Client: The target is a bacterial transcriptional regulator of the Rrf2 family. What is its site like?

Consultant: It is mostly helical, with adjoining loops and strands, and combines small and nonpolar residues with polar and basic ones. Every structure and outcome here is computed, and none rests on a binding measurement.

Client: The target sequence is: MRLSLTKRGEYGIRLLLHLADQPPGHRMTASELADVCDIPAGNVPTIVNILSRAGILQCSPGRSGGCALARDAADISALEVVEALEGSLEISHCLLDSRRCHDRDPECAVHHAWSEGRAAALSALARTSLADAIKREQEIAAELSKR

The starting minibinder, our first parent sequence, is: PYYDFSGLTEEERDIIYEKAMEMFDDPDNIDFESEEDAYDFMRLLELNVYFMKYGGWPEEGQEEYNEIYDKLKEKYGDAFEDLLFNEDVWDAFQ

Structure prediction before any mutation:
Amino acid sequence: MRLSLTKRGEYGIRLLLHLADQPPGHRMTASELADVCDIPAGNVPTIVNILSRAGILQCSPGRSGGCALARDAADISALEVVEALEGSLEISHCLLDSRRCHDRDPECAVHHAWSEGRAAALSALARTSLADAIKREQEIAAELSKR
Amino acid sequence: PYYDFSGLTEEERDIIYEKAMEMFDDPDNIDFESEEDAYDFMRLLELNVYFMKYGGWPEEGQEEYNEIYDKLKEKYGDAFEDLLFNEDVWDAFQ
Repeated sequence: MRLSLTKRGEYGIRLLLHLADQPPGHRMTASELADVCDIPAGNVPTIVNILSRAGILQCSPGRSGGCALARDAADISALEVVEALEGSLEISHCLLDSRRCHDRDPECAVHHAWSEGRAAALSALARTSLADAIKREQEIAAELSKR
Repeated sequence: PYYDFSGLTEEERDIIYEKAMEMFDDPDNIDFESEEDAYDFMRLLELNVYFMKYGGWPEEGQEEYNEIYDKLKEKYGDAFEDLLFNEDVWDAFQ
């Protein structure tokens, strides 16, 4: 598991937060999303396809098409978003060598600490929805406007 | 199966082919094991351009995209997705 997002993950979260801040069911084209979210246009189809296959986005073809959240923002967890964009967050290999953690006996000296940290991160992401995230962003924006 | 999505012109397909050849010539990128894999990758580029142009795929297009995507991801892993995740193809249409 890496400790930071890739550009794909960063851009995907930007895109989803923007849609979550829109009226429910609001649709945007790939070109509009690229522009508004400051995402390179060439990266958008891949991001949108990944999120659509994960059941997070729904995109309609055709001239009046576009993408919208496939589910209520409250029902989309940050964990499923990160797993869709970054892949499995399972620890599959030993931190001290390249063997699978399960294949090493005894497990490496840092295995339990790393497992506890990972479990805490996964649990926090699982408890956080897109609705929670956008609500927090709106609160931050309101606080900044008072300064 | 390769369905003709009548939304791309011959010129647009030629641009995609040219960009794919540049990607394949770069020694830092994946060396595809077969012509079939390289053709499949070019097909994904075509479908991405279609998506940007029309905002989605018809059902047959989505099925084809997913089948090719899963095959190449299983075979080449993250390197395949990194290659597909690029800015150059769409920039050529702007």

How do they meet?

Consultant: Binder helix 2 covers the target's A30 and P45, helix 3 meets its N49 and R53, and helix 4 reaches its R8 and T46.

Client: What happens with binder mutations F85V/E87Q?

Consultant: The candidate ranks about the same, so the parent sequence stays. In helix 4, F85 contacts target K7, R8, Y11, N43, T46 and I47, whereas the smaller valine reaches only G42 and N43. Loop residue 87 stays against target P40. The contacts don't explain why losing the ring costs so little.

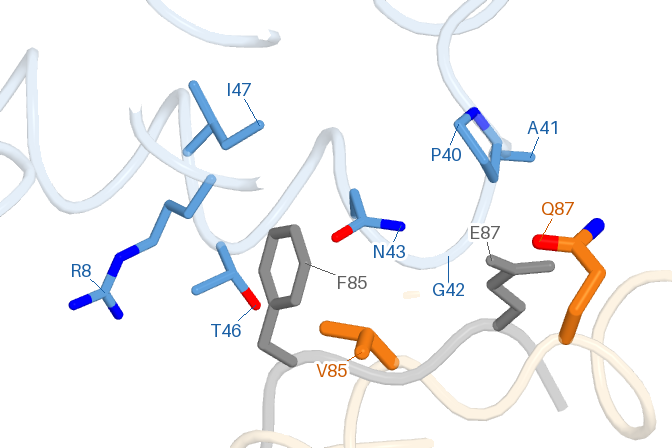
F85V/E87Q is shown with old side chains in gray, new ones in orange and target residues, including R8, P40 and N43, in blue. The close-ups each come from a single predicted structure, whose polar contacts are dashed; the description keeps to bonds found in a majority of the models.

Client: And E87S?

Consultant: The ranking is essentially unchanged, and serine is not adopted. Contact with target P40 goes, as does binder E81's salt bridge to target R8, suggesting that neither is essential here.

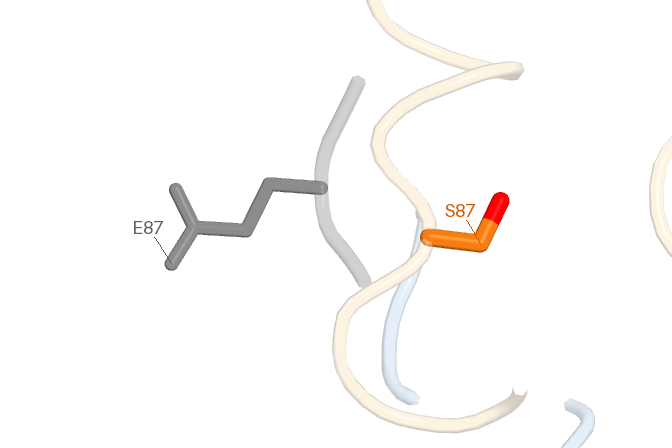
E87S is shown with the old binder laid onto the new pose and no target residue close enough to draw.

Client: What about reversing the charge with E87R?

Consultant: It is roughly level by the score, so glutamate stays. Arginine leaves target P40 and only grazes N43, so charge here seems to matter little in this parent sequence.

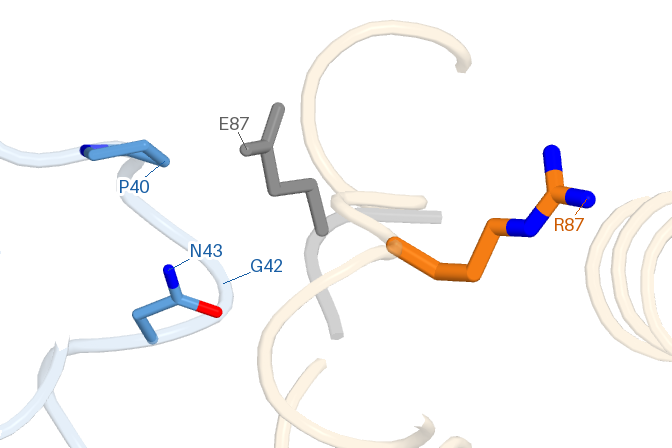
E87R appears beside target P40, G42 and N43.

Client: How does Y69R fare in helix 3?

Consultant: It ranks worse and is dropped. Tyrosine lightly brushes target N49, I50 and R53; with arginine, the binder cannot be placed reliably. A positive charge near target R53 may be unwelcome, or the ring may support the binder's fold.

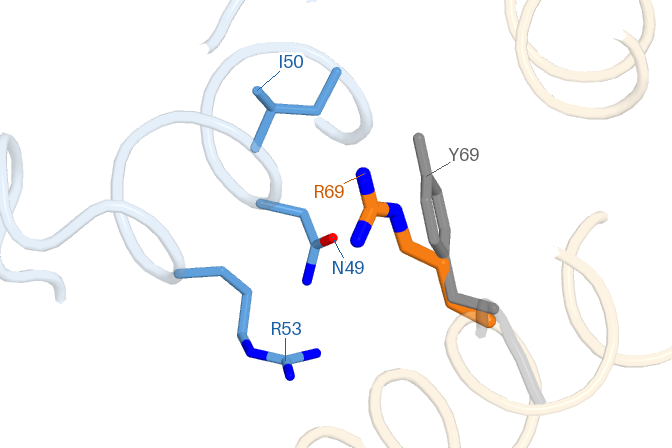
Y69R is drawn with target N49, I50 and R53.

Client: And M52L in helix 2?

Consultant: This candidate is predicted to bind better and becomes the parent sequence. Leucine keeps methionine's contacts with target A41 and P45 but loses A30. Elsewhere, binder Q62 gains a hydrogen bond to target N49, Y69 meets target T46, and E87 pairs with target K7, while binder Y65, F85 and W90 lose some packing. The benefit may come from this wider resettling.

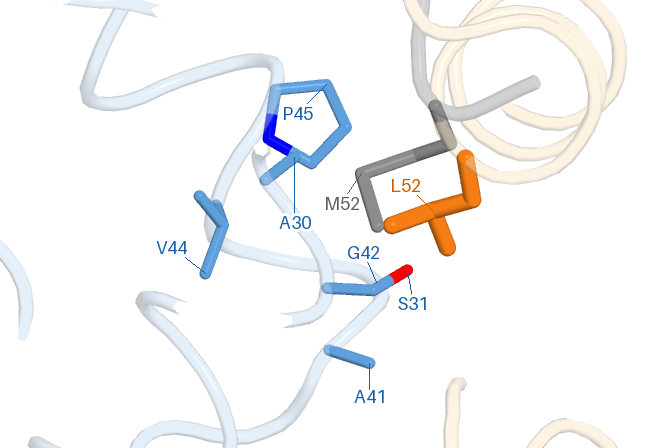
M52L is shown among target A30, A41 and P45.

Client: What does L84V do in helix 4?

Consultant: It is inferior by the score, so leucine stays. Leucine only skims target N43 and T46; valine rests against T46, but binder E87's salt bridge to target K7 disappears. Valine's weaker preference for helices may contribute.

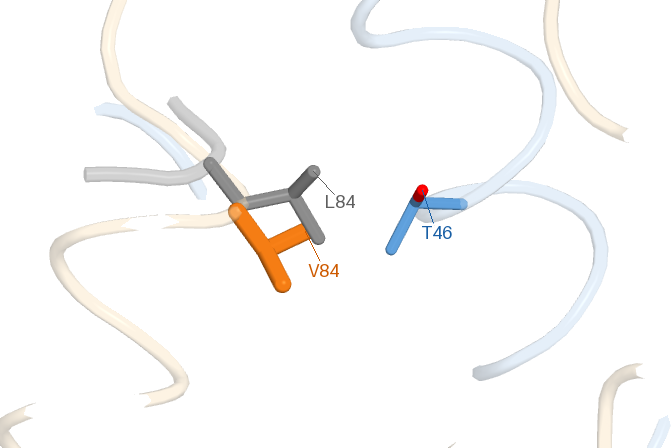
L84V appears next to target T46.

Client: And D70E/W90Y?

Consultant: The pair ranks far worse and is discarded. Position 70 in helix 3 keeps its salt bridge to target R53. In helix 5, tyrosine still touches target G42 but lacks tryptophan's hydrogen bond to target N43. Binder L52, Q62 and E87 also lose contacts, and the blame cannot be divided from this candidate.

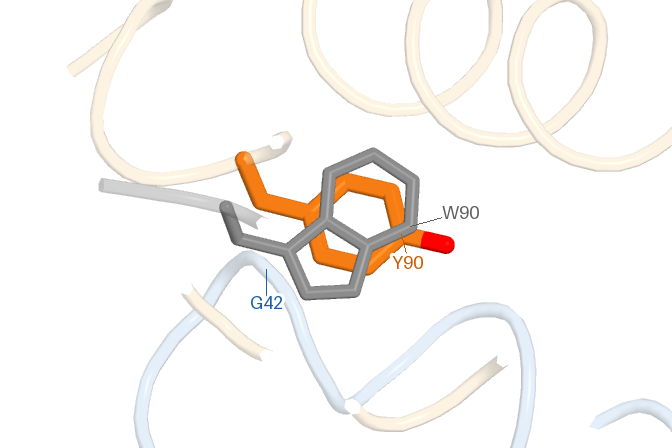
W90Y is shown near target G42, with the old binder laid onto the new pose.

Client: What about F51Y/Y54N in helix 2?

Consultant: It is superior by the score, and both mutations join the parent sequence. Tyrosine keeps phenylalanine's contacts with target A30 and P45 and adds V48, consistent with a ring suiting this nonpolar patch. Binder Y54 hardly reaches target G62, and asparagine there makes no lasting contact. Binder E87 loses its pairing with target K7. Neither mutation can be credited alone.

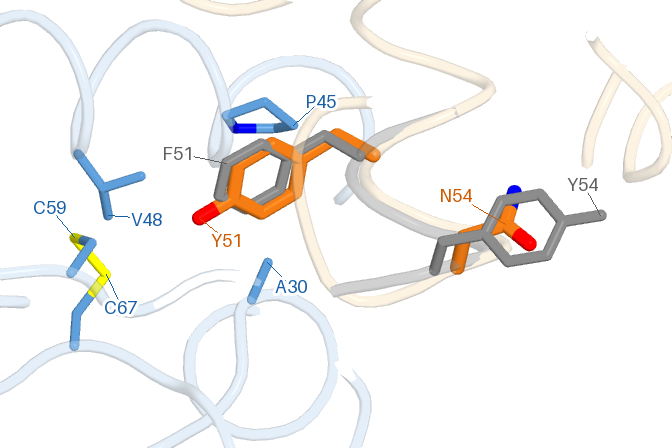
F51Y/Y54N is drawn with target A30, P45, V48, C59 and C67.

Client: How does N48P/N66D do?

Consultant: It is predicted to bind worse and is not kept. In helix 3, D66 retains the hydrogen bond to target N49 and gains a salt bridge with R53. In helix 2, however, proline forfeits N48's hydrogen bonds to target T46 and the G42 backbone. That loss, or helix strain from proline, may outweigh the new charge pair.

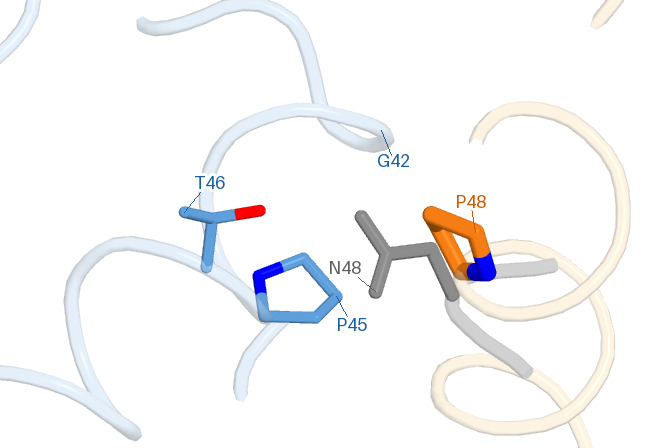
N48P appears with target G42, P45 and T46.

Client: And Y69H?

Consultant: It ranks far worse, so tyrosine stays. Y69 now lies against target T46, while histidine leaves the binder's placement uncertain. The smaller, more polar ring may be a poor substitute in packing.

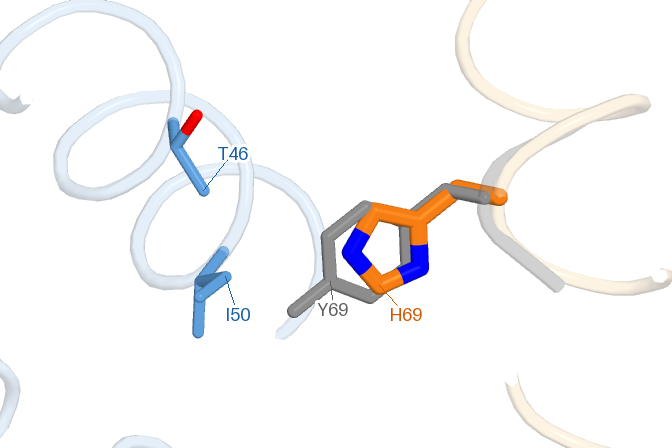
Y69H is laid onto the earlier design's pose, near target T46 and I50.

Client: What does W90Y do alone?

Consultant: The candidate is inferior by the score and is set aside. Contact with target G42 again survives while the hydrogen bond to N43 goes, and binder N48 loses its hold on target G42 and P45. Tyrosine's hydroxyl apparently cannot stand in for the indole NH.

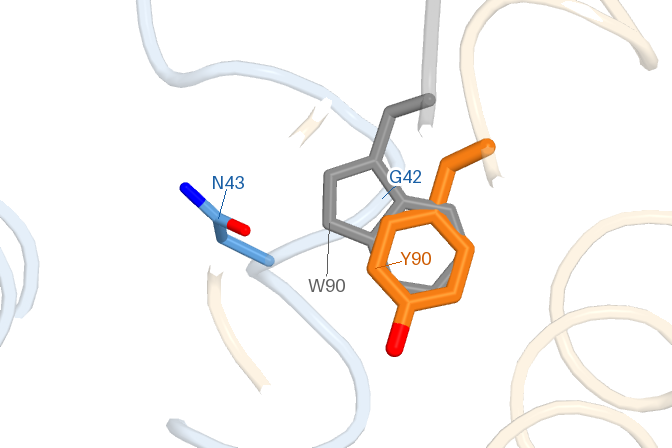
W90Y is shown beside target G42 and N43.

Client: And Y51Q/L52W?

Consultant: Predicted binding is far worse, and neither mutation stays. The old pair covers target A30, A41, P45 and V48; the candidate has no dependable docking arrangement. Glutamine may be too polar for that patch, tryptophan too bulky, or both.

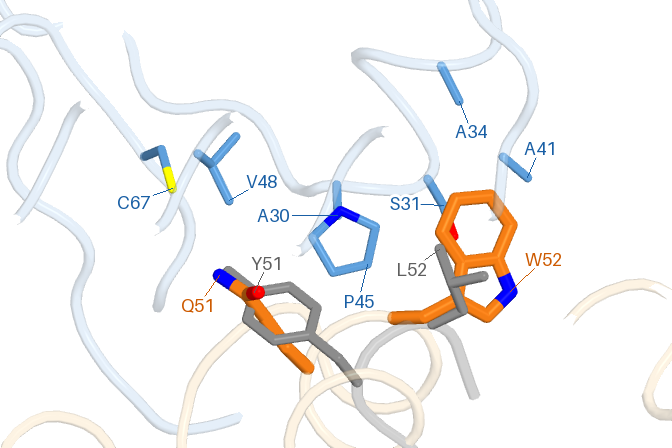
Y51Q/L52W is drawn with target A30, A41, P45 and V48.

Client: What about going back with L52M?

Consultant: It ranks better and becomes the parent sequence. Flexible methionine reaches target A30 as well as A41 and P45. Binder loop residue D88 now meets target P40 and hydrogen-bonds to the A41 and G42 backbone, while binder E87 and W90 lose contacts. The preference at 52 thus seems to depend on its neighbors, now Y51 and N54.

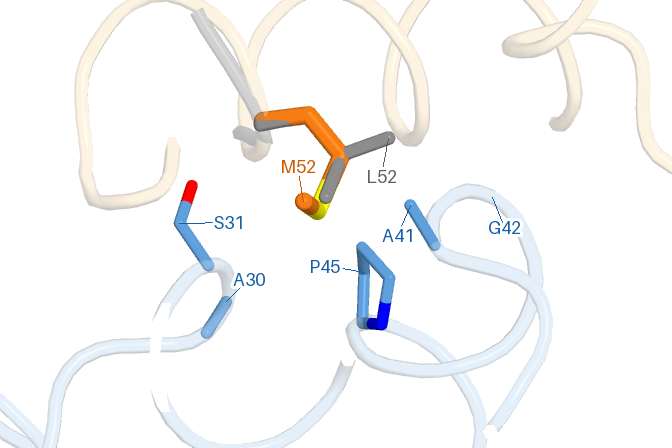
L52M appears among target A30, A41 and P45.

Client: How does N86D fare in helix 4?

Consultant: It ranks worse and is dropped. Asparagine just brushes target K7, and aspartate forms no steady contact despite its complementary charge. Binder W90 regains target G42 and N43, but D88 loses its contacts with target P40, A41 and G42, which may explain the decline.

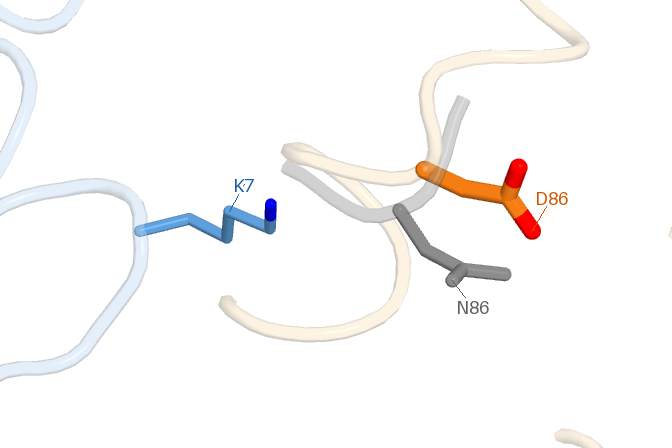
N86D is shown near target K7.

Client: And F85L/N86P?

Consultant: This candidate is far inferior by the score and is rejected. F85 nestles against target R8, N43, T46 and I47, but the mutated binder cannot be positioned with confidence. Since valine at 85 is tolerated in an earlier pair, proline disturbing helix 4 is a plausible, unproven cause.

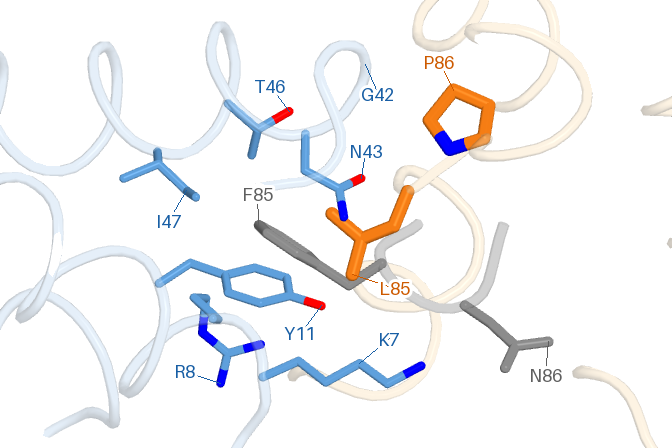
F85L/N86P is laid onto the earlier design's pose, with target K7, R8, N43, T46 and I47.

Client: What does E87N do?

Consultant: It is predicted to bind far worse, so glutamate stays. Locally, only a faint touch on target N43 disappears, but binder N48, Y69 and F85 all lose target T46. Given the earlier tolerance at 87, the cost looks indirect and may be specific to this parent sequence or to asparagine.

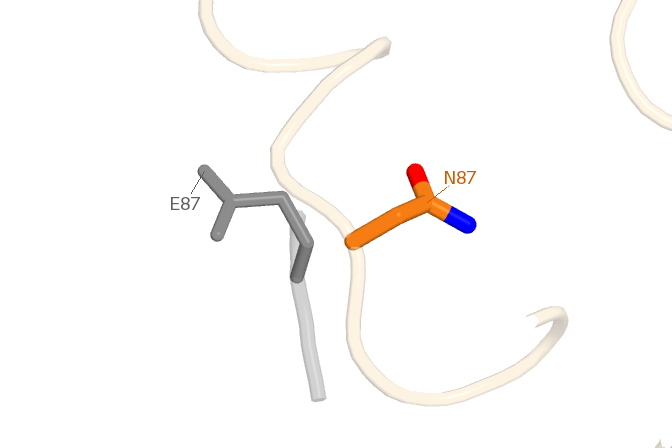
E87N is shown with no target residue close enough to draw.

Client: And Y65F/Y69D in helix 3?

Consultant: It ranks far worse, leaving the parent sequence unchanged. Phenylalanine lacks the hydroxyl for Y65's hydrogen bond to target T46, aspartate removes the Y69 ring lying against that same residue, and no trustworthy placement emerges. Either loss could matter, although every replacement tried at 69 fares poorly.

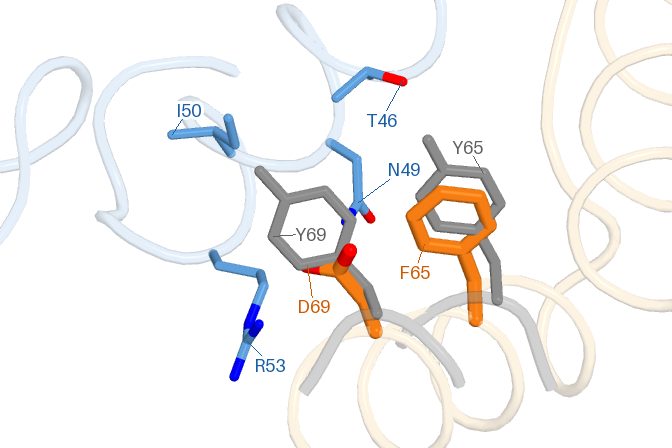
Y65F/Y69D is drawn with target T46, N49, I50 and R53.

Client: Which design is best overall?

Consultant: The L52M candidate, which ranks far better than the start and has a confidently predicted interface. With methionine restored, it differs from the start only by F51Y/Y54N.

Its sequence is: PYYDFSGLTEEERDIIYEKAMEMFDDPDNIDFESEEDAYDFMRLLELNVYYMKNGGWPEEGQEEYNEIYDKLKEKYGDAFEDLLFNEDVWDAFQ

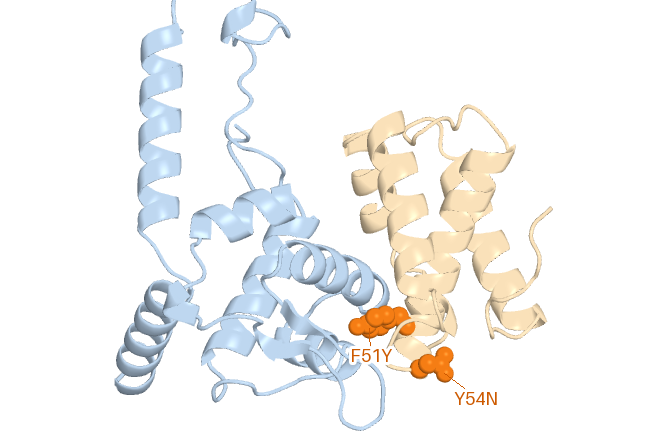
The whole final complex shows the target in pale blue, the binder in pale orange and the side chains of F51Y/Y54N as orange spheres.

Client: What does this target want from a binder?

Consultant: The predictions favor an aromatic ring at binder 51 and a flexible nonpolar chain at 52 over target A30 and P45, best as Y51 and M52 alongside N54. Around target T46, they favor hydrogen bonds from binder N48 and Y65 and ring packing from Y69 and F85, though the need for F85 is less certain. Binder amides Q62 and N66 bond to target N49, and binder acids D70, D78 and E81 pair with target R53, R2 and R8, respectively. Binder D88 holds the target backbone at A41 and G42, with W90 close by.

They disfavor replacing binder Y69, tyrosine at 90, and the combinations bringing proline to 48 or 86 or glutamine and tryptophan to 51 and 52. Even peripheral binder positions 84, 86 and 87 deserve care, since mutations there can disturb predicted contacts elsewhere.